Designing a minibinder against bacterial thymidylate kinase

A lone phenylalanine is the only aromatic residue in this site on bacterial thymidylate kinase, a largely helical surface of leucines, alanines and methionines mixed with charged side chains. The starting binder had 67 residues and faced it with two helices. All structures and outcomes here came from computation, with no affinity measured.

Target: MSGAFITFEGIEGSGKTTQAKLLKGYLESKGLEVVLTREPGGTELSERIRQLLADPSLPIRPEAELMLFMASRAQHVRELIRPALERGATVICDRFADSSAAYQGYGRGIDLELISALNEFATGGLKPDLTILLDLDPEEGLRRARRGRGDLDRIELEELEFHRRVREGYLEMARREPDRFVVIRADVDIDSVHRRVREAVERCLGM

Starting binder: RKSVLSSLAKILADLFQVFLKFYKKKGKKNKKEKVKEFVKEVFDIFANSGDSDDDDEKLFFFLLKSF

In silico complex, binder last:
Amino acid sequence: MSGAFITFEGIEGSGKTTQAKLLKGYLESKGLEVVLTREPGGTELSERIRQLLADPSLPIRPEAELMLFMASRAQHVRELIRPALERGATVICDRFADSSAAYQGYGRGIDLELISALNEFATGGLKPDLTILLDLDPEEGLRRARRGRGDLDRIELEELEFHRRVREGYLEMARREPDRFVVIRADVDIDSVHRRVREAVERCLGM
Amino acid sequence: RKSVLSSLAKILADLFQVFLKFYKKKGKKNKKEKVKEFVKEVFDIFANSGDSDDDDEKLFFFLLKSF
Repeated sequence: MSGAFITFEGIEGSGKTTQAKLLKGYLESKGLEVVLTREPGGTELSERIRQLLADPSLPIRPEAELMLFMASRAQHVRELIRPALERGATVICDRFADSSAAYQGYGRGIDLELISALNEFATGGLKPDLTILLDLDPEEGLRRARRGRGDLDRIELEELEFHRRVREGYLEMARREPDRFVVIRADVDIDSVHRRVREAVERCLGM
Repeated sequence: RKSVLSSLAKILADLFQVFLKFYKKKGKKNKKEKVKEFVKEVFDIFANSGDSDDDDEKLFFFLLKSF
């Protein structure tokens, strides 16, 4: 019996990593095998790609950036995710195909049909059984990443508007696929968010 | 192990075909050279990390020429 594929999505500072770790611990306490992974990353090739994408000294044009994300995803799905699901493990993935639509599509303006075609190749048609969207006001997200610094400069204001487009993109995707997405407000305490995450996952897994 | 860059080259070749099919459907014939630029940029970025060797570069250029 194939395992369940669960993804976390949301802007920076929404708590995806914390909640993914909490969910892993909970599911393991219930006797499930859990693979916790992330994108970009999860394989040797994909972790190298992550390092390149995270390097602020490397100017990468948007289409090349998109290719790097898609290459990371293609390897990740084939080498780690699909094999884990086939052996019955639950896979929890911090970001997946929806991130590319949200960031490169809604955020940067790359054609969503192109991104969809690239994702179809990269994922081999694999879709999450459940996508948990941790919804956070982009201004609060930026504040969390900056540790509460003062007024925003011009670059930070452009980042804020970019993340507003990303957030609205996520909400649009959730509205279009309400059976796959669960939207959880991330502006509350960690334990309250985790409780909502558990409820969504329990429903998905029939627990 | 040398398969890391080889794997990337194969994936990039497939991604290139997805781009070409998309732009053909949109009637944008002249995008082929721009897409080649993107593929080369990705390869150059990865190769400059110090992981490429001569055989990997030959495979990559062979795949680019077939486009």

Trial 1. With p.Lys10Asp/p.Ile45Leu, the binder was predicted to bind far more weakly than the starting design, which stayed the current lead. Binder Lys10 had no lasting target contact, while Ile45, on helix 2, rested against target Leu52 and Ile60. The variant could not be placed reliably, leaving open whether the charge reversal or the altered branching was responsible.

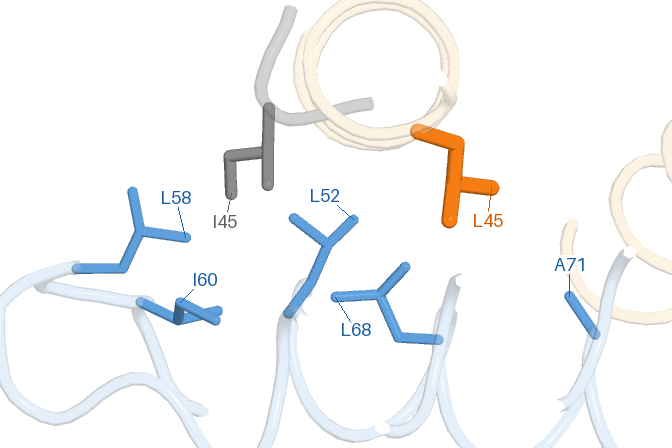
Edit p.Ile45Leu, overlaid on the earlier pose near target Leu52, Ile60 and Leu68, with the old side chain gray, the new one orange and target residues blue. The close-ups each come from a single predicted structure, whose polar contacts are dashed; the discussion ignores those that don't recur across predictions.

Trial 2. The modelled interface deteriorated sharply with p.Val4Leu/p.Ser49His. Binder Val4, early in helix 1, had nestled against target Glu44, Leu45 and Arg48, and Ser49, on helix 2, had only grazed target Leu52. Both replacements added bulk, but no dependable pose showed where it went.

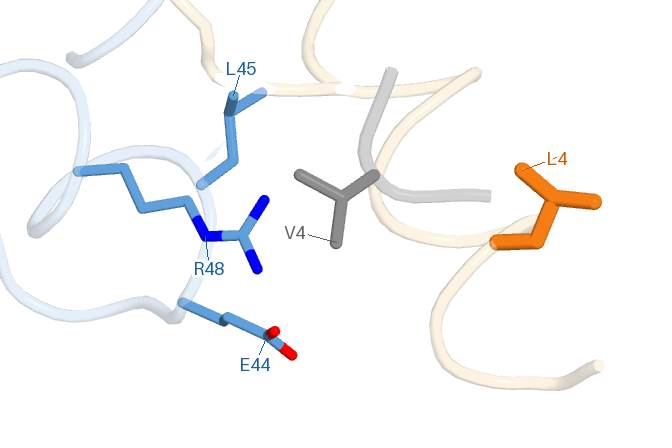
Edit p.Val4Leu, overlaid on the earlier pose beside target Glu44, Leu45 and Arg48.

Trial 3. The pair p.Ser7Gln/p.Ser49His gave much weaker predicted binding. Both binder serines had been marginal, Ser7 brushing target Leu45 and Gln75, and Ser49 brushing target Leu52. The variant's placement was uncertain, and such light contacts did not explain the loss.

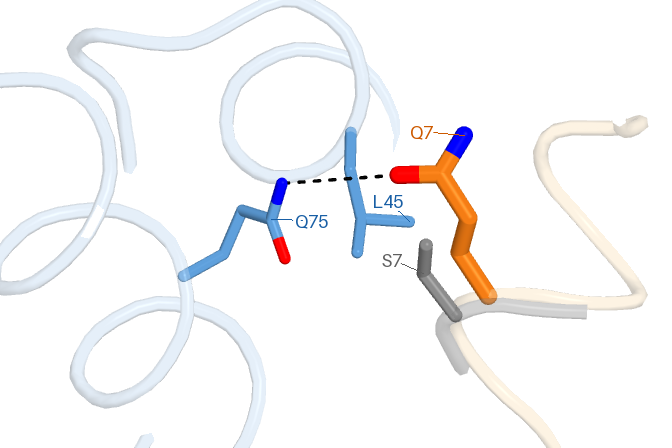
Edit p.Ser7Gln with target Leu45 and Gln75.

Trial 4. After p.Phe22His/p.Tyr23Ile, the modelled interface was far poorer, with no trustworthy pose. Binder Phe22, late in helix 1, had lain against target Asp111, Glu113 and Leu114, whereas Tyr23 hardly reached that leucine. A smaller, more polar ring may have covered this patch less well, though the two edits were not separated.

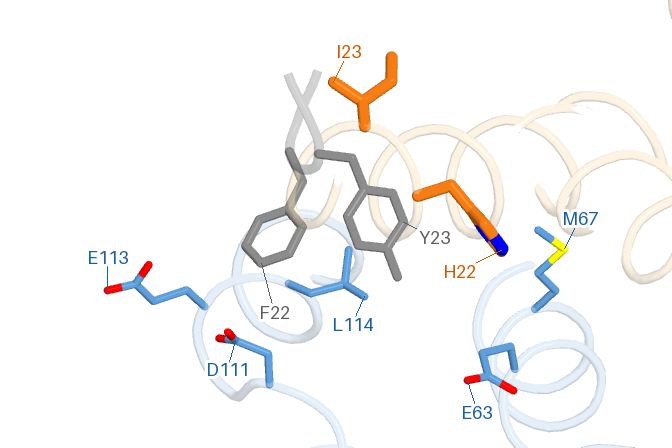
Edits p.Phe22His/p.Tyr23Ile, overlaid on the earlier pose near target Asp111, Glu113 and Leu114.

Trial 5. Predicted binding fell steeply with p.Lys26Tyr/p.Asp51Trp. At the end of helix 1, binder Lys26 had formed a salt bridge with target Glu113, which Tyr26 reduced to a hydrogen bond. In the loop after helix 2, binder Trp51 leaned on target Arg48 and Leu52 but gave up the aspartate's salt bridge to Arg48. The added aromatic surface apparently did not make up for losing both charge pairs.

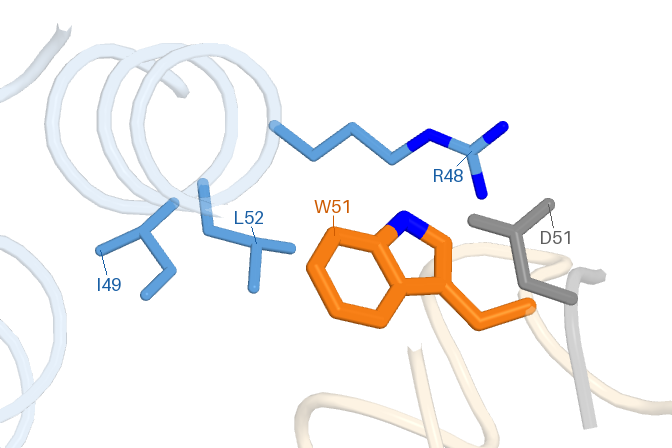
Edit p.Asp51Trp with target Arg48, Ile49 and Leu52.

Trial 6. The edits p.Leu8Pro/p.Val39Gly left the modelled interface much worse and the pose unresolved. Binder Leu8 had contacted target Leu45, and binder Val39 target Met67. Proline disrupts helical hydrogen bonding and glycine loosens the backbone, so both helices may have suffered along with their hydrophobic contacts.

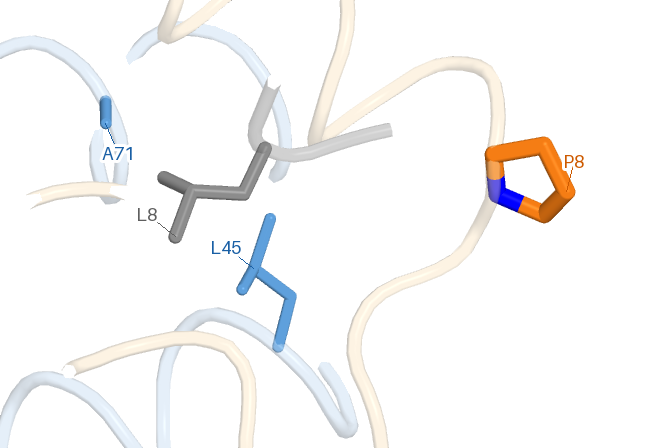
Edit p.Leu8Pro, overlaid on the earlier pose near target Leu45 and Ala71.

Trial 7. A binder carrying p.Val4Leu/p.Leu20Val/p.Ser49His was expected to bind far more weakly. This repeated trial 2 with an extra edit at binder Leu20, a helix 1 residue without persistent target contact. Again no reliable pose emerged to show what became of binder Val4's fit against target Glu44, Leu45 and Arg48.

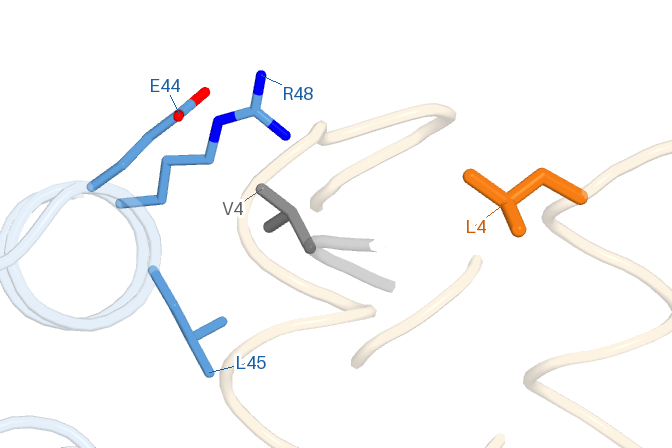
Edit p.Val4Leu, superimposed on the earlier pose with target Glu44, Leu45 and Arg48.

Trial 8. With p.Arg1Gln/p.Ser49Leu, the modelled interface deteriorated greatly. The binder's terminal Arg1 had made no stable contact, and its Ser49 only skimmed target Leu52. Leucine is a chemically reasonable neighbour for another leucine, yet the variant could not be positioned with confidence, and the cause stayed unclear.

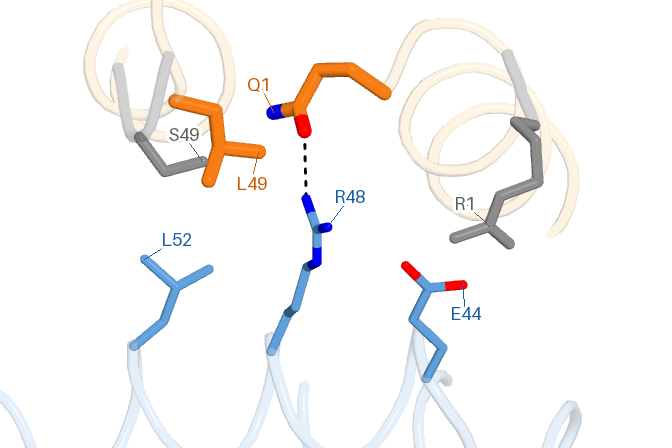
Edits p.Arg1Gln/p.Ser49Leu with target Glu44, Arg48 and Leu52.

Trial 9. The combination p.Leu15Arg/p.Glu37Tyr was predicted to bind much more weakly and had no convincing pose. Binder Leu15, midway along helix 1, had sat among target Met67, Met70, Ala71 and Phe121, where burying a charge would probably be costly. Binder Tyr37 also could not keep the glutamate's salt bridge to target Arg61, so either edit could have contributed.

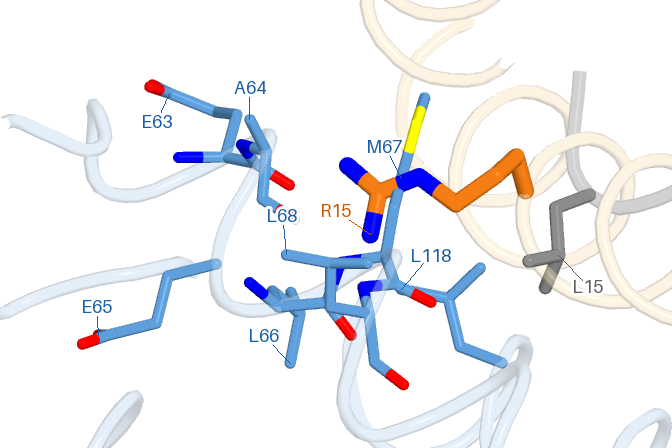
Edit p.Leu15Arg, overlaid on the earlier pose near target Met67, Leu68 and Leu118.

Trial 10. Predicted binding was essentially unchanged by p.Arg1Asp/p.Phe19Ala, and the starting design remained the current lead. Binder Phe19 had pressed against target Met67, Leu114 and Leu118, which alanine scarcely reached. Binder Asp1 lay near the like-charged target Glu44, and binder Glu41 near target Glu63. The binder also lost a salt bridge and a backbone hydrogen bond to target Arg61, plus its salt bridge to target Arg48. The contacts did not explain why this cost so little.

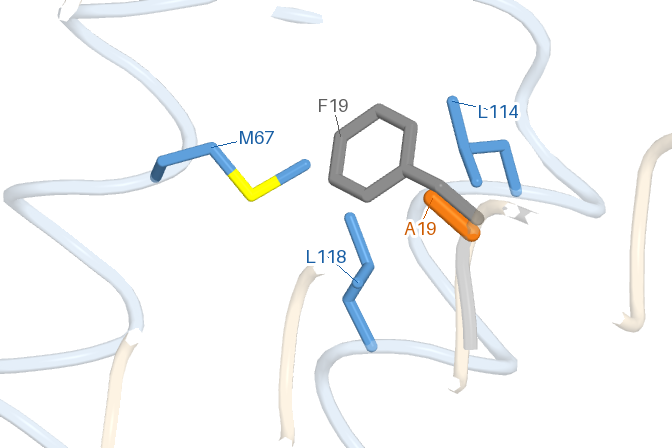
Edit p.Phe19Ala with target Met67, Leu114 and Leu118.

Trial 11. The modelled interface improved with p.Phe38Thr/p.Ser49His, and this variant became the current lead. On helix 2, binder Phe38 had spread over target Arg61, Glu63 and Met67, while the smaller Thr38 settled against Glu63 and Ala64. Binder His49 reached beyond the serine, contacting target Leu52 and Leu58 and hydrogen bonding to Asp55, a good match for a ring with polar nitrogens. Binder Ser7, Leu8 and Lys34 gained contacts with target Leu45, Ile49 and Glu63, respectively, while Val4 lost target Glu44. Since His49 had appeared in three poor variants, its usefulness seemed to depend on context, perhaps on Thr38 letting the helix reseat.

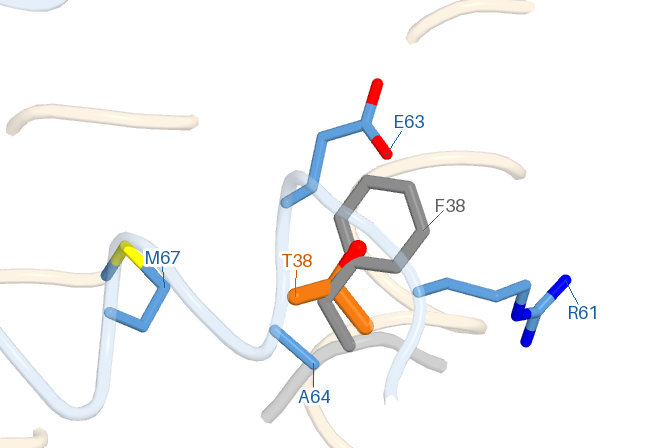
Edit p.Phe38Thr with target Arg61, Glu63, Ala64 and Met67.

Trial 12. Adding p.Ser7Gln/p.Leu15Val gave tighter predicted binding, and both edits joined the current lead. Binder Gln7 lightly touched target Leu45, Gln75 and Glu79, where serine had sat firmly against Leu45. Binder Val15 kept target Phe121 but exchanged Met70 and Ala71 for Met67. Elsewhere, binder Val4, Ile11 and Phe19 picked up target Glu44, Phe121 and Leu118, respectively, while contacts from Leu8 to target Ile49, Phe16 to Met67 and Phe19 to Glu63 lapsed. The shorter valine may have let helix 1 settle differently, though neither edit was tested alone.

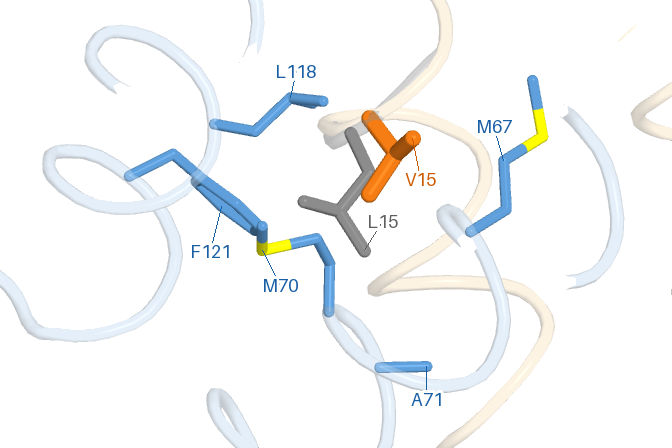
Edit p.Leu15Val with target Met67, Met70, Ala71 and Phe121.

Trial 13. With p.Asp14Gly/p.Glu41Met/p.Asp51Asn, the binder was predicted to bind more tightly, and all three edits were carried forward. Binder Gly14 kept only a trace of the aspartate's contact with target Phe121, which binder Ile11 also lost. Binder Met41 gave up a salt bridge to target Arg61 and just brushed Ala64. Binder Asn51 grazed target Arg48, where aspartate no longer held a contact. These thinner contacts did not explain the gain, but shedding three negative charges may have suited a site rich in acidic residues.

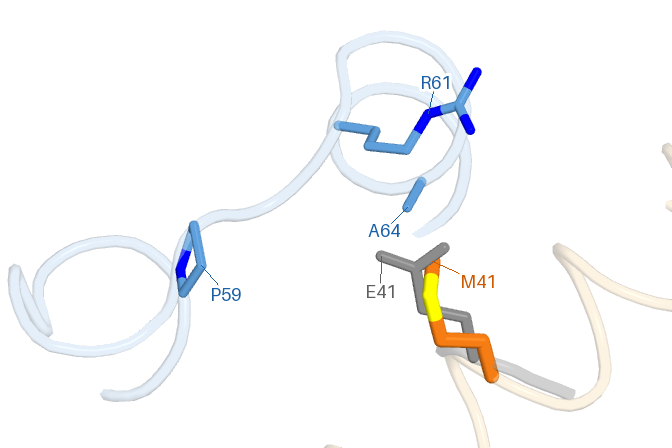
Edit p.Glu41Met with target Pro59, Arg61 and Ala64.

Trial 14. The modelled interface deteriorated badly with p.Val15Leu/p.Met41Glu/p.Ser52Gly, so the current lead stood. Binder Leu15 regained target Met70 and Ala71, and binder Glu41 recovered its salt bridge to target Arg61 while contacting Ala64. Binder position 52, in a loop, stayed clear of the target, and binder Gln7 lost its contact with target Gln75. Two edits reversed parts of earlier gains, consistent with a preference for Val15 or Met41, although the added loop flexibility could also have mattered.

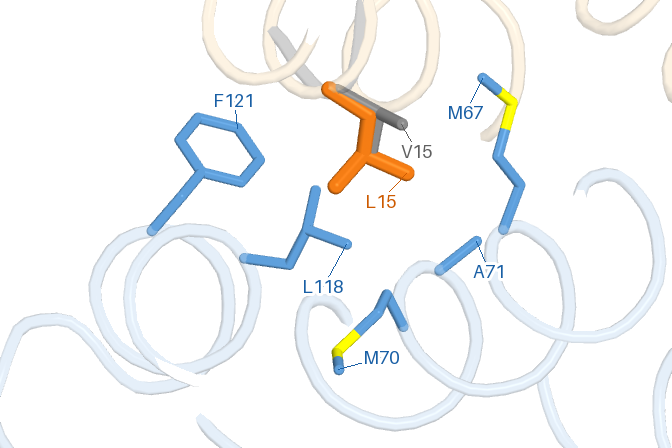
Edit p.Val15Leu with target Met67, Met70, Ala71 and Phe121.

Trial 15. Under p.Ile11Tyr/p.Val18Trp, predicted binding became far weaker. Binder Tyr11 kept the isoleucine's contacts with target Ala71, Ala74 and Gln75, added Leu45 and Arg78, and hydrogen bonded to Gln75. Binder Trp18 kept target Ala117 and Phe121 but lost Leu118. Binder Gln7 and Leu8 came away from target Gln75 and Leu45, respectively, suggesting that the large rings propped helix 1 off the surface.

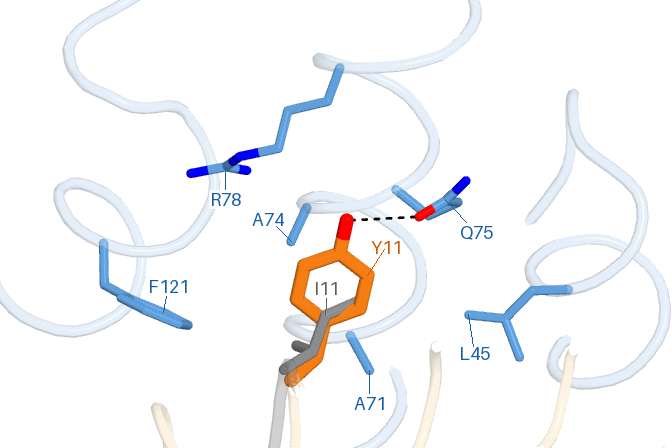
Edit p.Ile11Tyr with target Leu45, Ala71, Ala74, Gln75 and Arg78.

The best design came from trial 13 and carried p.Ser7Gln/p.Asp14Gly/p.Leu15Val/p.Phe38Thr/p.Glu41Met/p.Ser49His/p.Asp51Asn. Its interface was confidently modelled, and it was predicted to bind far more tightly than the start.

Final binder: RKSVLSQLAKILAGVFQVFLKFYKKKGKKNKKEKVKETVKMVFDIFANHGNSDDDDEKLFFFLLKSF

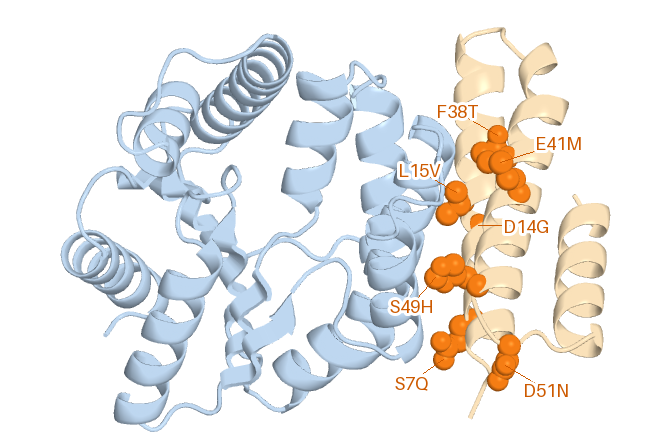
The final complex, with the target pale blue, the binder pale orange and side chains that differ from the start shown as orange spheres.

On helix 1, the predictions favor compact hydrophobic side chains: binder Val4 and Leu8 against target Leu45, Ile11 over target Ala71 and Ala74, and Val15 and Val18 around target Phe121. Binder Phe22 covered target Leu114, with Lys25 and Lys26 pairing with target Glu113. Binder Phe19 also lay in the interface, though a variant lacking its ring held level.

On helix 2, they favor a small Thr38 beside Val39 and Val42 around target Met67, hydrophobic Ile45 and Phe46 against target Leu52, and, in this setting, His49 reaching target Asp55. Neutral residues at binder positions 14, 41 and 51 were favored as a group. As far as combined edits can tell, the predictions argue against a charge at binder position 15, bulky rings at 11 and 18 together, proline at 8 with glycine at 39, and adding contacts without regard to how the whole helix sits.